The target is the PNT domain of bovine transcription factor ETV6: ALRMEEDSIRLPAHLRLQPMFWSRDDVAQWLKWAENEFSLRPIDSNTFEMNGKALLLLTKEDFRYRSPHSGDVLYELLQHILKQR

The starting antibody Fv, numbered sequentially along each chain, is: VH: QVQLVQSGAEVKKPGASVKVSCKASGYTSTNYIINWMRQAPGQGLEWMGWIDLYNGDTTYADKFQGRVTFTLDTSISTAYMELSRLRSDDTAVYYCARTHRILPFLGSGKWGQGTLVTVSS VL: DVVMTQSPLSLPVTLGQPASISCRSSQSLLSSSDNNLLHWYLQKPGQSPQLLIYLGYIQKWGVPDRFSGSGSGTDFTLKISRVEAEDVGVYYCMQARQLPYTFGQGTKLEIK

Folding the sequences together gives this model.
Amino acid sequence: ALRMEEDSIRLPAHLRLQPMFWSRDDVAQWLKWAENEFSLRPIDSNTFEMNGKALLLLTKEDFRYRSPHSGDVLYELLQHILKQR
Amino acid sequence: QVQLVQSGAEVKKPGASVKVSCKASGYTSTNYIINWMRQAPGQGLEWMGWIDLYNGDTTYADKFQGRVTFTLDTSISTAYMELSRLRSDDTAVYYCARTHRILPFLGSGKWGQGTLVTVSS
Amino acid sequence: DVVMTQSPLSLPVTLGQPASISCRSSQSLLSSSDNNLLHWYLQKPGQSPQLLIYLGYIQKWGVPDRFSGSGSGTDFTLKISRVEAEDVGVYYCMQARQLPYTFGQGTKLEIK
């Protein structure tokens, strides 16, 4: 079974709001959290200097362009979070 | 950096059981799982299953279902793999690896150093 | 189960020369987010496996730029642009698309 793909992701408490309601600071905290979770190369906070509403407008290609080393991981995580609602 | 330290080598007779430990240190997350793999001498790698470090849920590869049990002692950050009814073809190095639940085999440090289990009559 | 087939299984290479390893899966490894759930590992002599490339093409932090991954769906390639002595070992591709997770047979890279 593909059980892990169906389980909810366990976010820090302050990020459990729907991404649509994330502030700019929430997005920055999400990037840092993901960086630690996956041992990613450091992600410049200016790469996604935006709130959650703006973040949700980005395509996978936008994530990859902005962050070539981490964009696909970040996009996958965001899609997973959105599916939990 | 995450370190996983495994218990020492074991020699067993067919029909016995073996229990291998895997102690984690360093950064942790509620989203981490411990995967178990094995590698017979001179052979490739085989995934055996995982245990969720947060809630203890287990998933076993069908090949090992009924013979393998994964357990957890969270008080000492240690996962265990017990394989029963050992056969000579269970001789292998057994590895643990801590990875992320959502994208397995990402977000981990090095695998454990490996534990050689030799099954011989 | 998803069968992962690597070629070659033995790869002797002269230092400084390129190397290429193929991995084919019996089923597509694309996720619903269009990520290839295919990873490359190196097992150096006497060591446990270590991650080199994830999601088909992304270098793990700290991995030299001479390692690159490409491919999509069922056909994947790992390339080393200039082989160095420290690159010796067995290379594995691994799929994480569906259970049970499976590895290729391994490609043993040796210096001629």

All complexes described here are computed models, and the binding outcomes drawn from them are predicted rather than measured.

The first candidate carries VH D52->K in CDR-H2, and the calculation rates it about level with the starting design, which remains the baseline. The aspartate forms a salt bridge with target R10, whereas the lysine pairs with target E6. VH T30 also loses its hold on target R10. With both charges available on this stretch of the target, one ion pair apparently substitutes for another.

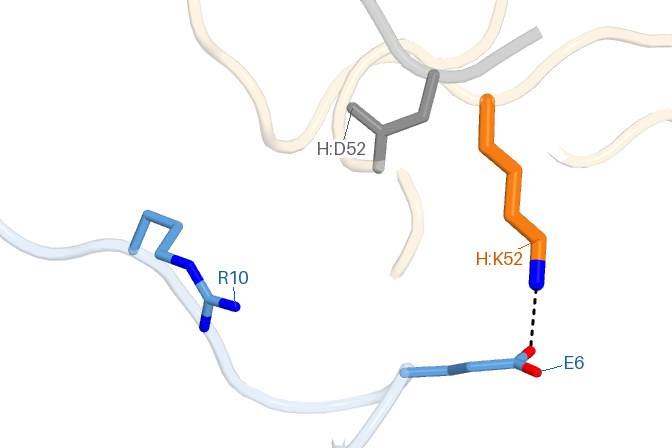
Close-up of VH D52->K, with the old side chain in gray, the new one in orange, and target E6 and R10 in blue. In every panel, a dashed line is a polar contact in that particular model; the text goes by what most predictions agree on, which may be fewer bonds.

VL K60->A, in CDR-L2, is neither favored nor disfavored. Lysine and alanine alike only graze target R41, so the long, charged side chain seems to contribute little to the interface. The mutation is not kept.

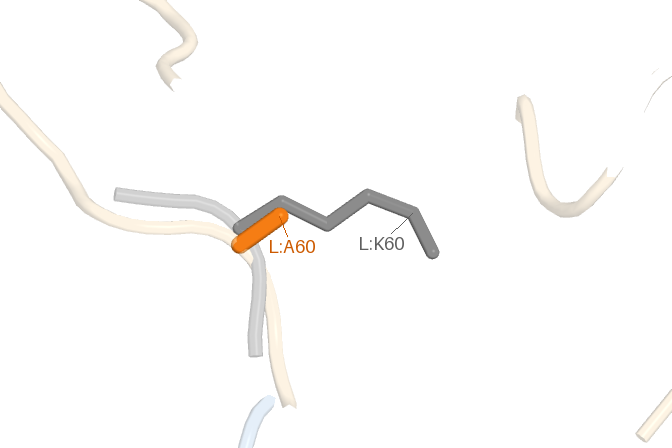
Close-up of VL K60->A, with no target residue near enough to be drawn.

In CDR-H3, VH G107->P is disfavored by the calculation. The glycine lies at the margin of target F38 and S39, and the proline only brushes F38. Farther away, VH Y27 leaves target N36 and VH S29 loses its hydrogen bond to target E37, although VH Y32 gains contacts there. Proline restricts the backbone, and the cost may lie in a changed loop shape that is felt in CDR-H1.

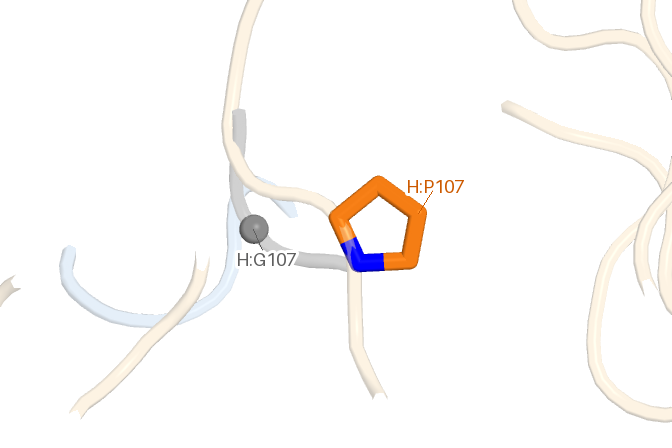
Close-up of VH G107->P, with the old binder laid onto the new pose and no target residue close enough to show.

Placing an aromatic ring in CDR-L3 with VL L99->Y leaves the prediction essentially unchanged. The leucine rests against target A1, while the tyrosine lies against target R3 and hydrogen bonds to it. Meanwhile VH R101 loses its salt bridge with target D7, which may cancel the gain. Leucine stays.

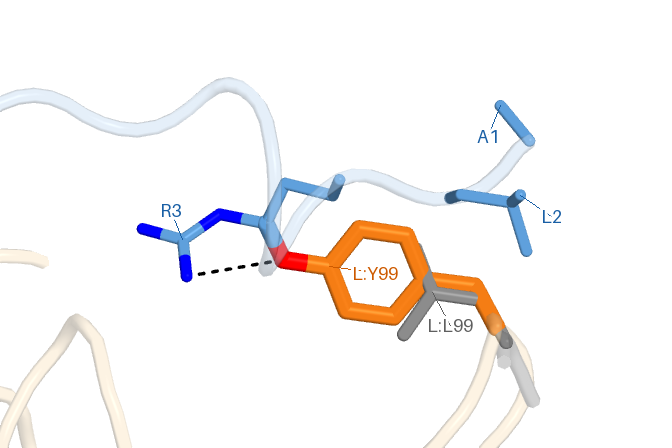
VL L99->Y is shown with target A1, L2 and R3.

The CDR-H1 mutation VH I33->Y also comes out even with the baseline and is set aside. Isoleucine makes only glancing contact with target M4, and tyrosine does no more with target E6. The larger side chain appears to find no surface against which to bury itself.

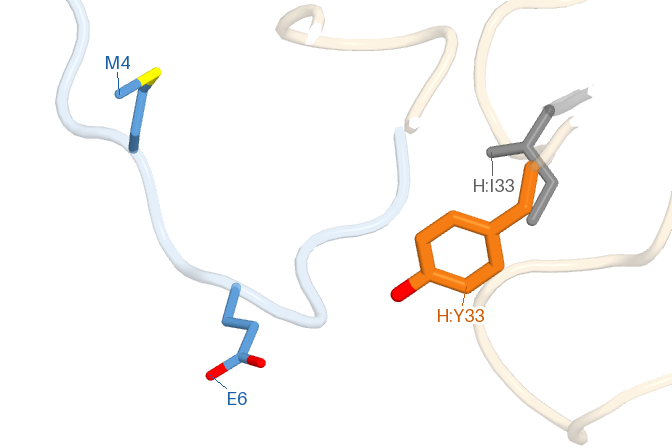
Close-up of VH I33->Y with target M4 and E6.

With VL W61->E in CDR-L2, the calculation disfavors the candidate. Tryptophan packs against target R41 and P42. Glutamate forms a salt bridge with target R41 and touches H69, but gives up P42, and elsewhere the bridge from VH D52 to target R10 disappears. A complementary charge seems a poor exchange for the broad ring that covers this target loop.

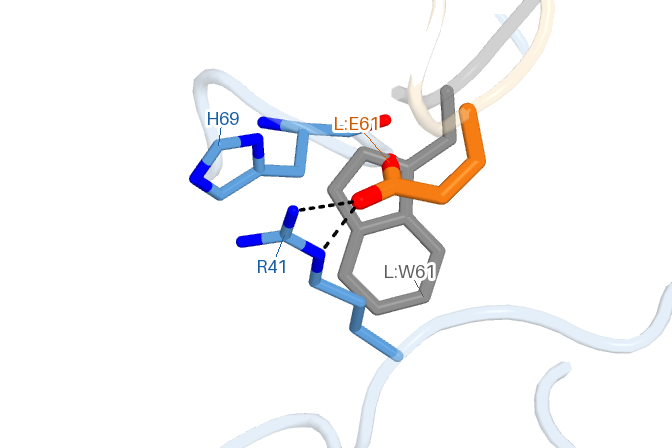
VL W61->E is shown with target R41 and H69, the old binder superposed on the new pose.

VH D57->Y, in CDR-H2, is disfavored as well. The salt bridge from aspartate to target R3 gives way to a hydrogen bond from tyrosine to target E6, and the binder shifts on the target, losing the packing of VH Y27 on target N36 and of VH T30 on target R10. Either the lost charge or the added bulk could be responsible.

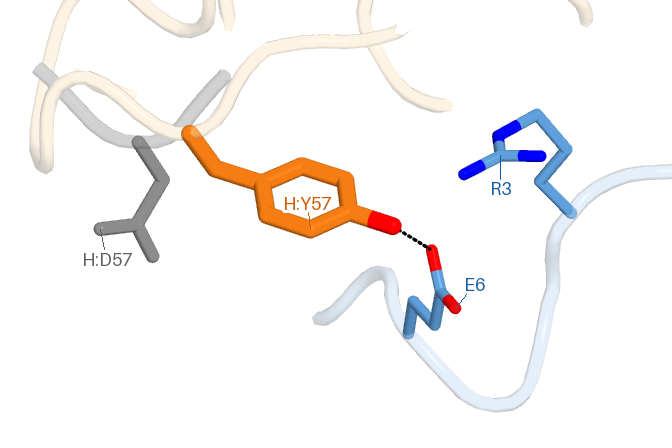
Close-up of VH D57->Y with target R3 and E6.

The next candidate, VL S31->I in CDR-L1, is strongly disfavored by the calculation. Serine donates a hydrogen bond to E76, on a target helix, which isoleucine cannot do. A branched hydrocarbon plausibly fits badly beside that carboxylate, but the mutant cannot be placed reliably on the target, so there are no new contacts to confirm this reading.

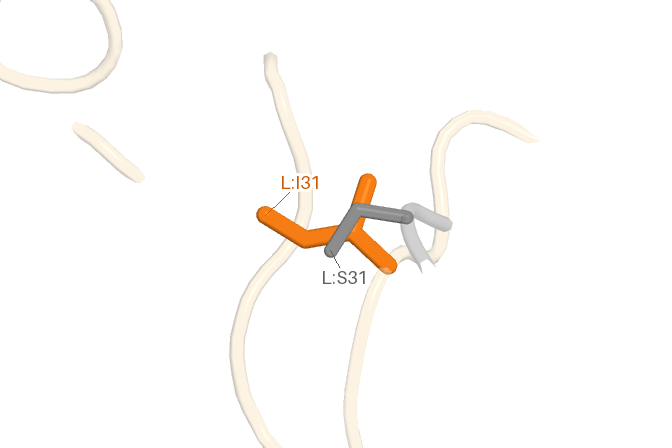
Close-up of VL S31->I, with the old binder laid onto the new pose and no target residue within drawing range.

VL Q59->R, in CDR-L2, is favored by the calculation and becomes the baseline. Glutamine scarcely reaches target R41, and arginine brings a positive charge close to that same residue, which would ordinarily be repulsive. Elsewhere VH L106 gains packing on target V73, while VH R101 loses its salt bridge to target D7. These contacts do not explain the improvement.

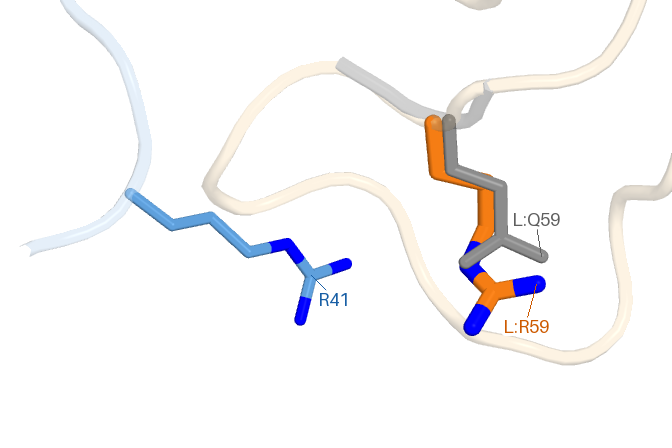
VL Q59->R is shown beside target R41.

On this background, the calculation favors VH L106->A in CDR-H3, and the mutation is carried forward with VL R59. Leucine packs against target F38 and V73, whereas alanine merely skims F38. However, VH L103 now settles on target V73, which VL Y54 leaves, and VH R101 recovers its salt bridge and packing with target D7. Removing bulk may let the rest of the loop seat better.

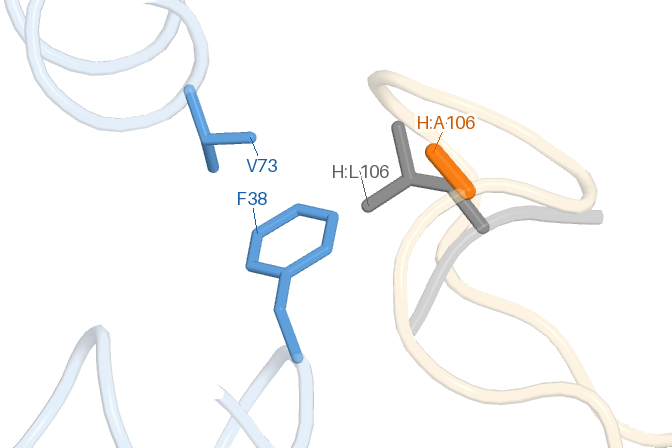
Close-up of VH L106->A with target F38 and V73.

In CDR-L1, VL D34->M is heavily disfavored relative to the double mutant. The aspartate hydrogen bonds through its backbone to target K60, while methionine keeps no stable contact. The losses extend to the other chain, including the salt bridge from VH D52 to target R10. Since methionine has the same backbone atoms, the aspartate side chain probably matters indirectly, by shaping the loop or by complementing the nearby lysine's charge.

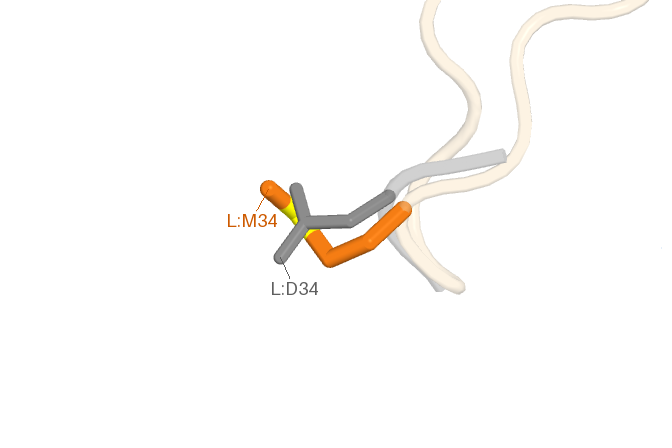
VL D34->M is shown with the old binder superposed on the new pose and no target residue near enough to include.

VH G107->P, now tried beside VH A106, is again disfavored. Where glycine lightly touches target F38, proline packs on target L40, but the pose moves and both VH Y27 and VH S29 lose their hydrogen bonds to target E37. The same outcome on two backgrounds suggests that CDR-H3 needs a backbone conformation here that proline cannot supply.

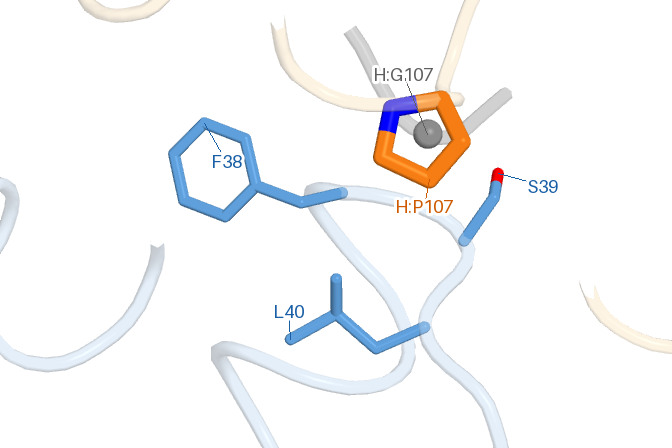
Close-up of VH G107->P with target F38, S39 and L40.

Returning to CDR-L1, VL S31->D is disfavored by the calculation. In the current baseline the serine is only in marginal contact with target E5 and E76, and aspartate puts a negative charge near E5. The salt bridge between VH D52 and target R10 is lost too. Taken with the isoleucine result, this suggests that these acidic surroundings suit a small, polar, uncharged residue.

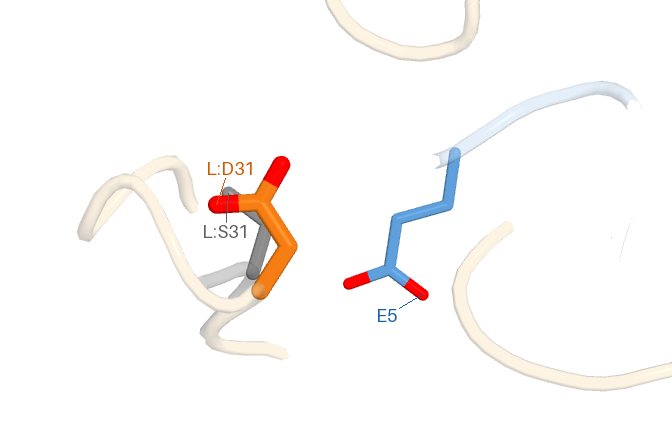
VL S31->D is shown with target E5, the old binder laid onto the new pose.

For VL D34->E, the calculation shows no clear preference, and aspartate is retained. Glutamate preserves the backbone hydrogen bond to target K60, although its charge approaches target E61. The contrast with methionine implies that extra length is tolerable at this position when the side chain remains acidic.

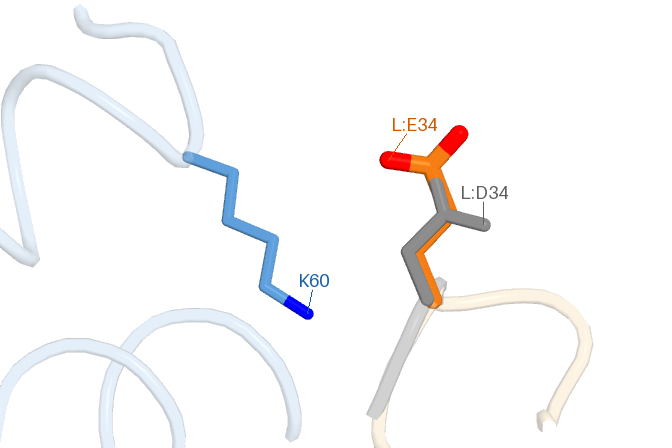
Close-up of VL D34->E with target K60.

The neighboring mutation VL S33->T is favored and joins the baseline. Threonine keeps both of the serine's hydrogen bonds, one from the backbone to target K60 and one to target E76, and adds packing against target E76 and Q79. No contacts change elsewhere. The likely source of the gain is the extra methyl group, which can fill space along the helix while the hydroxyl keeps its partner.

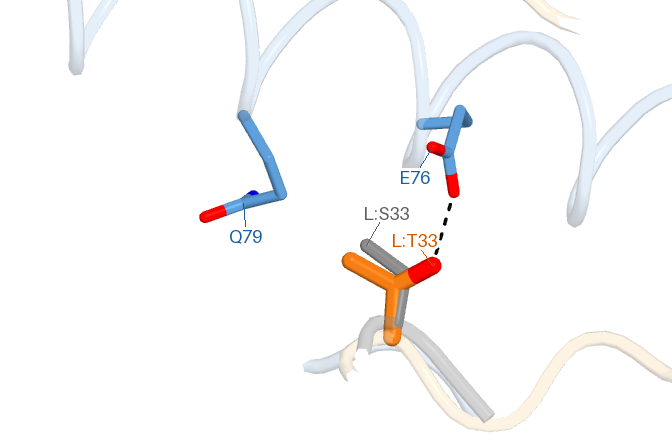
VL S33->T is shown with target E76 and Q79.

Against this triple mutant, VH S29->H in CDR-H1 makes no appreciable difference and is not adopted. Serine hydrogen bonds to target E37, whereas histidine has no persistent partner. VH Y32 gains a hydrogen bond to target E37, which may compensate, even though several contacts with target R10 are lost.

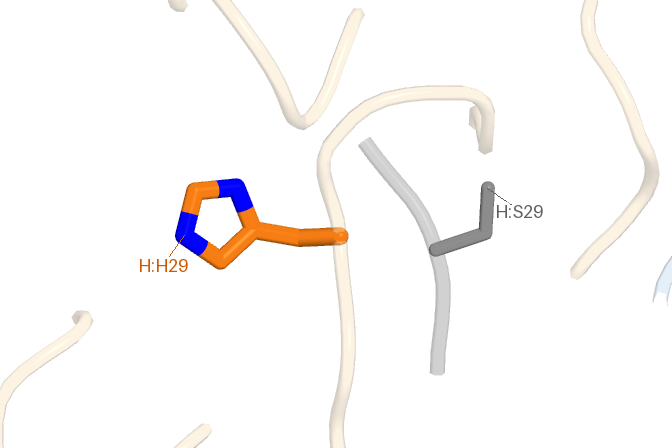
Close-up of VH S29->H, with the old binder superposed on the new pose and no target residue close enough to appear.

VL L99->F, in CDR-L3, is rated on a par with the baseline, so leucine remains. Here leucine hardly reaches target A1, while phenylalanine packs on both A1 and R3. As with tyrosine, added contact at the target's N-terminus brings no predicted benefit, perhaps because a chain end is too mobile to provide a firm surface.

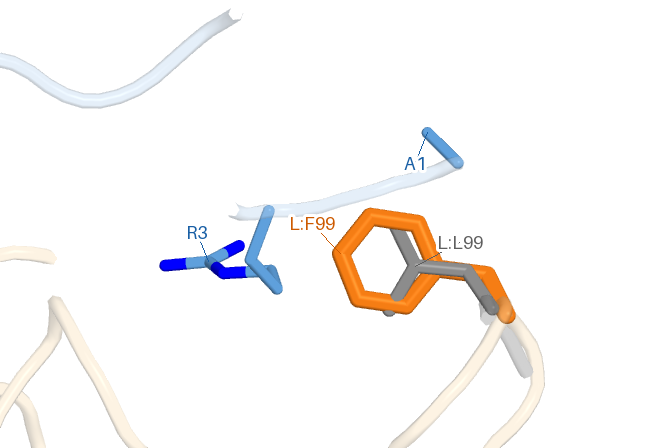
Close-up of VL L99->F with target A1 and R3.

The candidate bearing VH N31->V in CDR-H1 is strongly disfavored by the calculation. The asparagine links two parts of the target, hydrogen bonding to the backbone of R10 and to E37. Valine packs against target D7, I9 and R10 but makes neither bond. The pose shifts, and VH S29 moves from target E37 to D7. The amide thus appears to fix the register of the loop in a way that nonpolar packing does not.

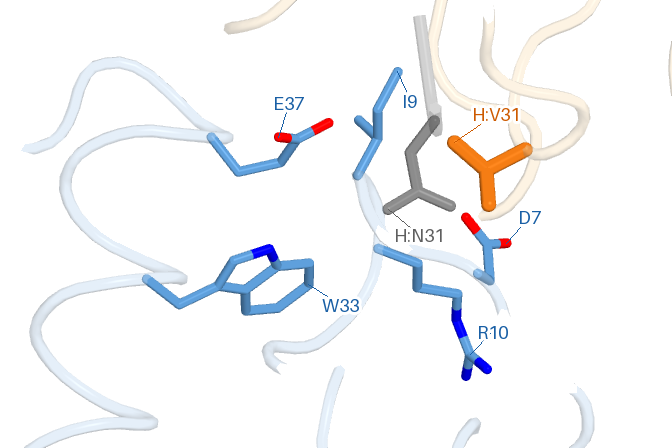
VH N31->V is shown with target D7, I9, R10, W33 and E37.

The best design overall combines VH L106->A, VL S33->T and VL Q59->R. The calculation favors it over the starting design by a wide margin, and its interface is modeled with confidence.

Its sequence is: VH: QVQLVQSGAEVKKPGASVKVSCKASGYTSTNYIINWMRQAPGQGLEWMGWIDLYNGDTTYADKFQGRVTFTLDTSISTAYMELSRLRSDDTAVYYCARTHRILPFAGSGKWGQGTLVTVSS VL: DVVMTQSPLSLPVTLGQPASISCRSSQSLLSSTDNNLLHWYLQKPGQSPQLLIYLGYIRKWGVPDRFSGSGSGTDFTLKISRVEAEDVGVYYCMQARQLPYTFGQGTKLEIK

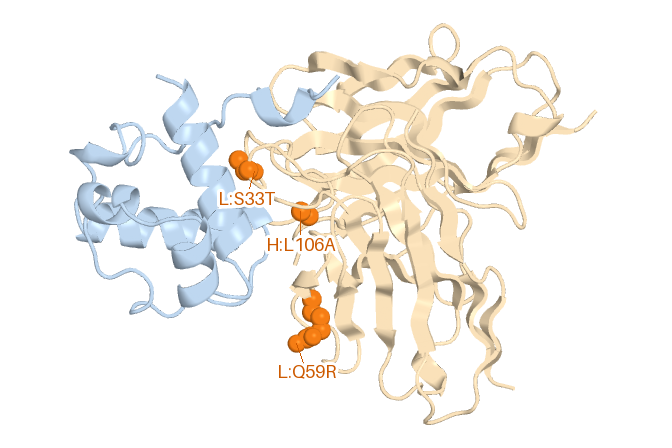
The whole final complex, with the target in pale blue, the binder in pale orange, and the side chains that differ from the start as orange spheres.

Taken together, the predictions favor a binder that meets this target with well-placed polar groups around a modest hydrophobic center. Target R10 and E37 are held by a network in which VH N31 bonds to both, supported by VH Y27, T30, Y32, Y54 and H100. An amide is preferred at VH 31, while VH S29 and D52 each tolerate the substitution tried. In CDR-H3, VH R101 pairs with target D7, and the aliphatic VH I102 and L103 cover target I9, H80, V73 and E76, although these positions are not tested by mutation. That loop fares better with alanine than leucine at VH 106, and with glycine than proline at VH 107.

Around target K60, E76 and Q79, the predictions favor a small neutral hydroxyl at VL 31, threonine at VL 33 and an acidic residue at VL 34. At the target's R41 and P42 loop they favor a broad aromatic ring at VL 61 and, for reasons the contacts leave open, arginine at VL 59.

The changes to avoid are hydrophobic replacements for VH N31, VL S31 and VL D34, a negative charge at VL 31 or VL 61, tyrosine in place of VH D57, and proline at VH 107. Aromatic rings directed at the target's N-terminal residues from VH 33 or VL 99 bring no predicted gain. The most readily explained improvement in predicted binding comes from adding a little packing while leaving the existing hydrogen bonds intact.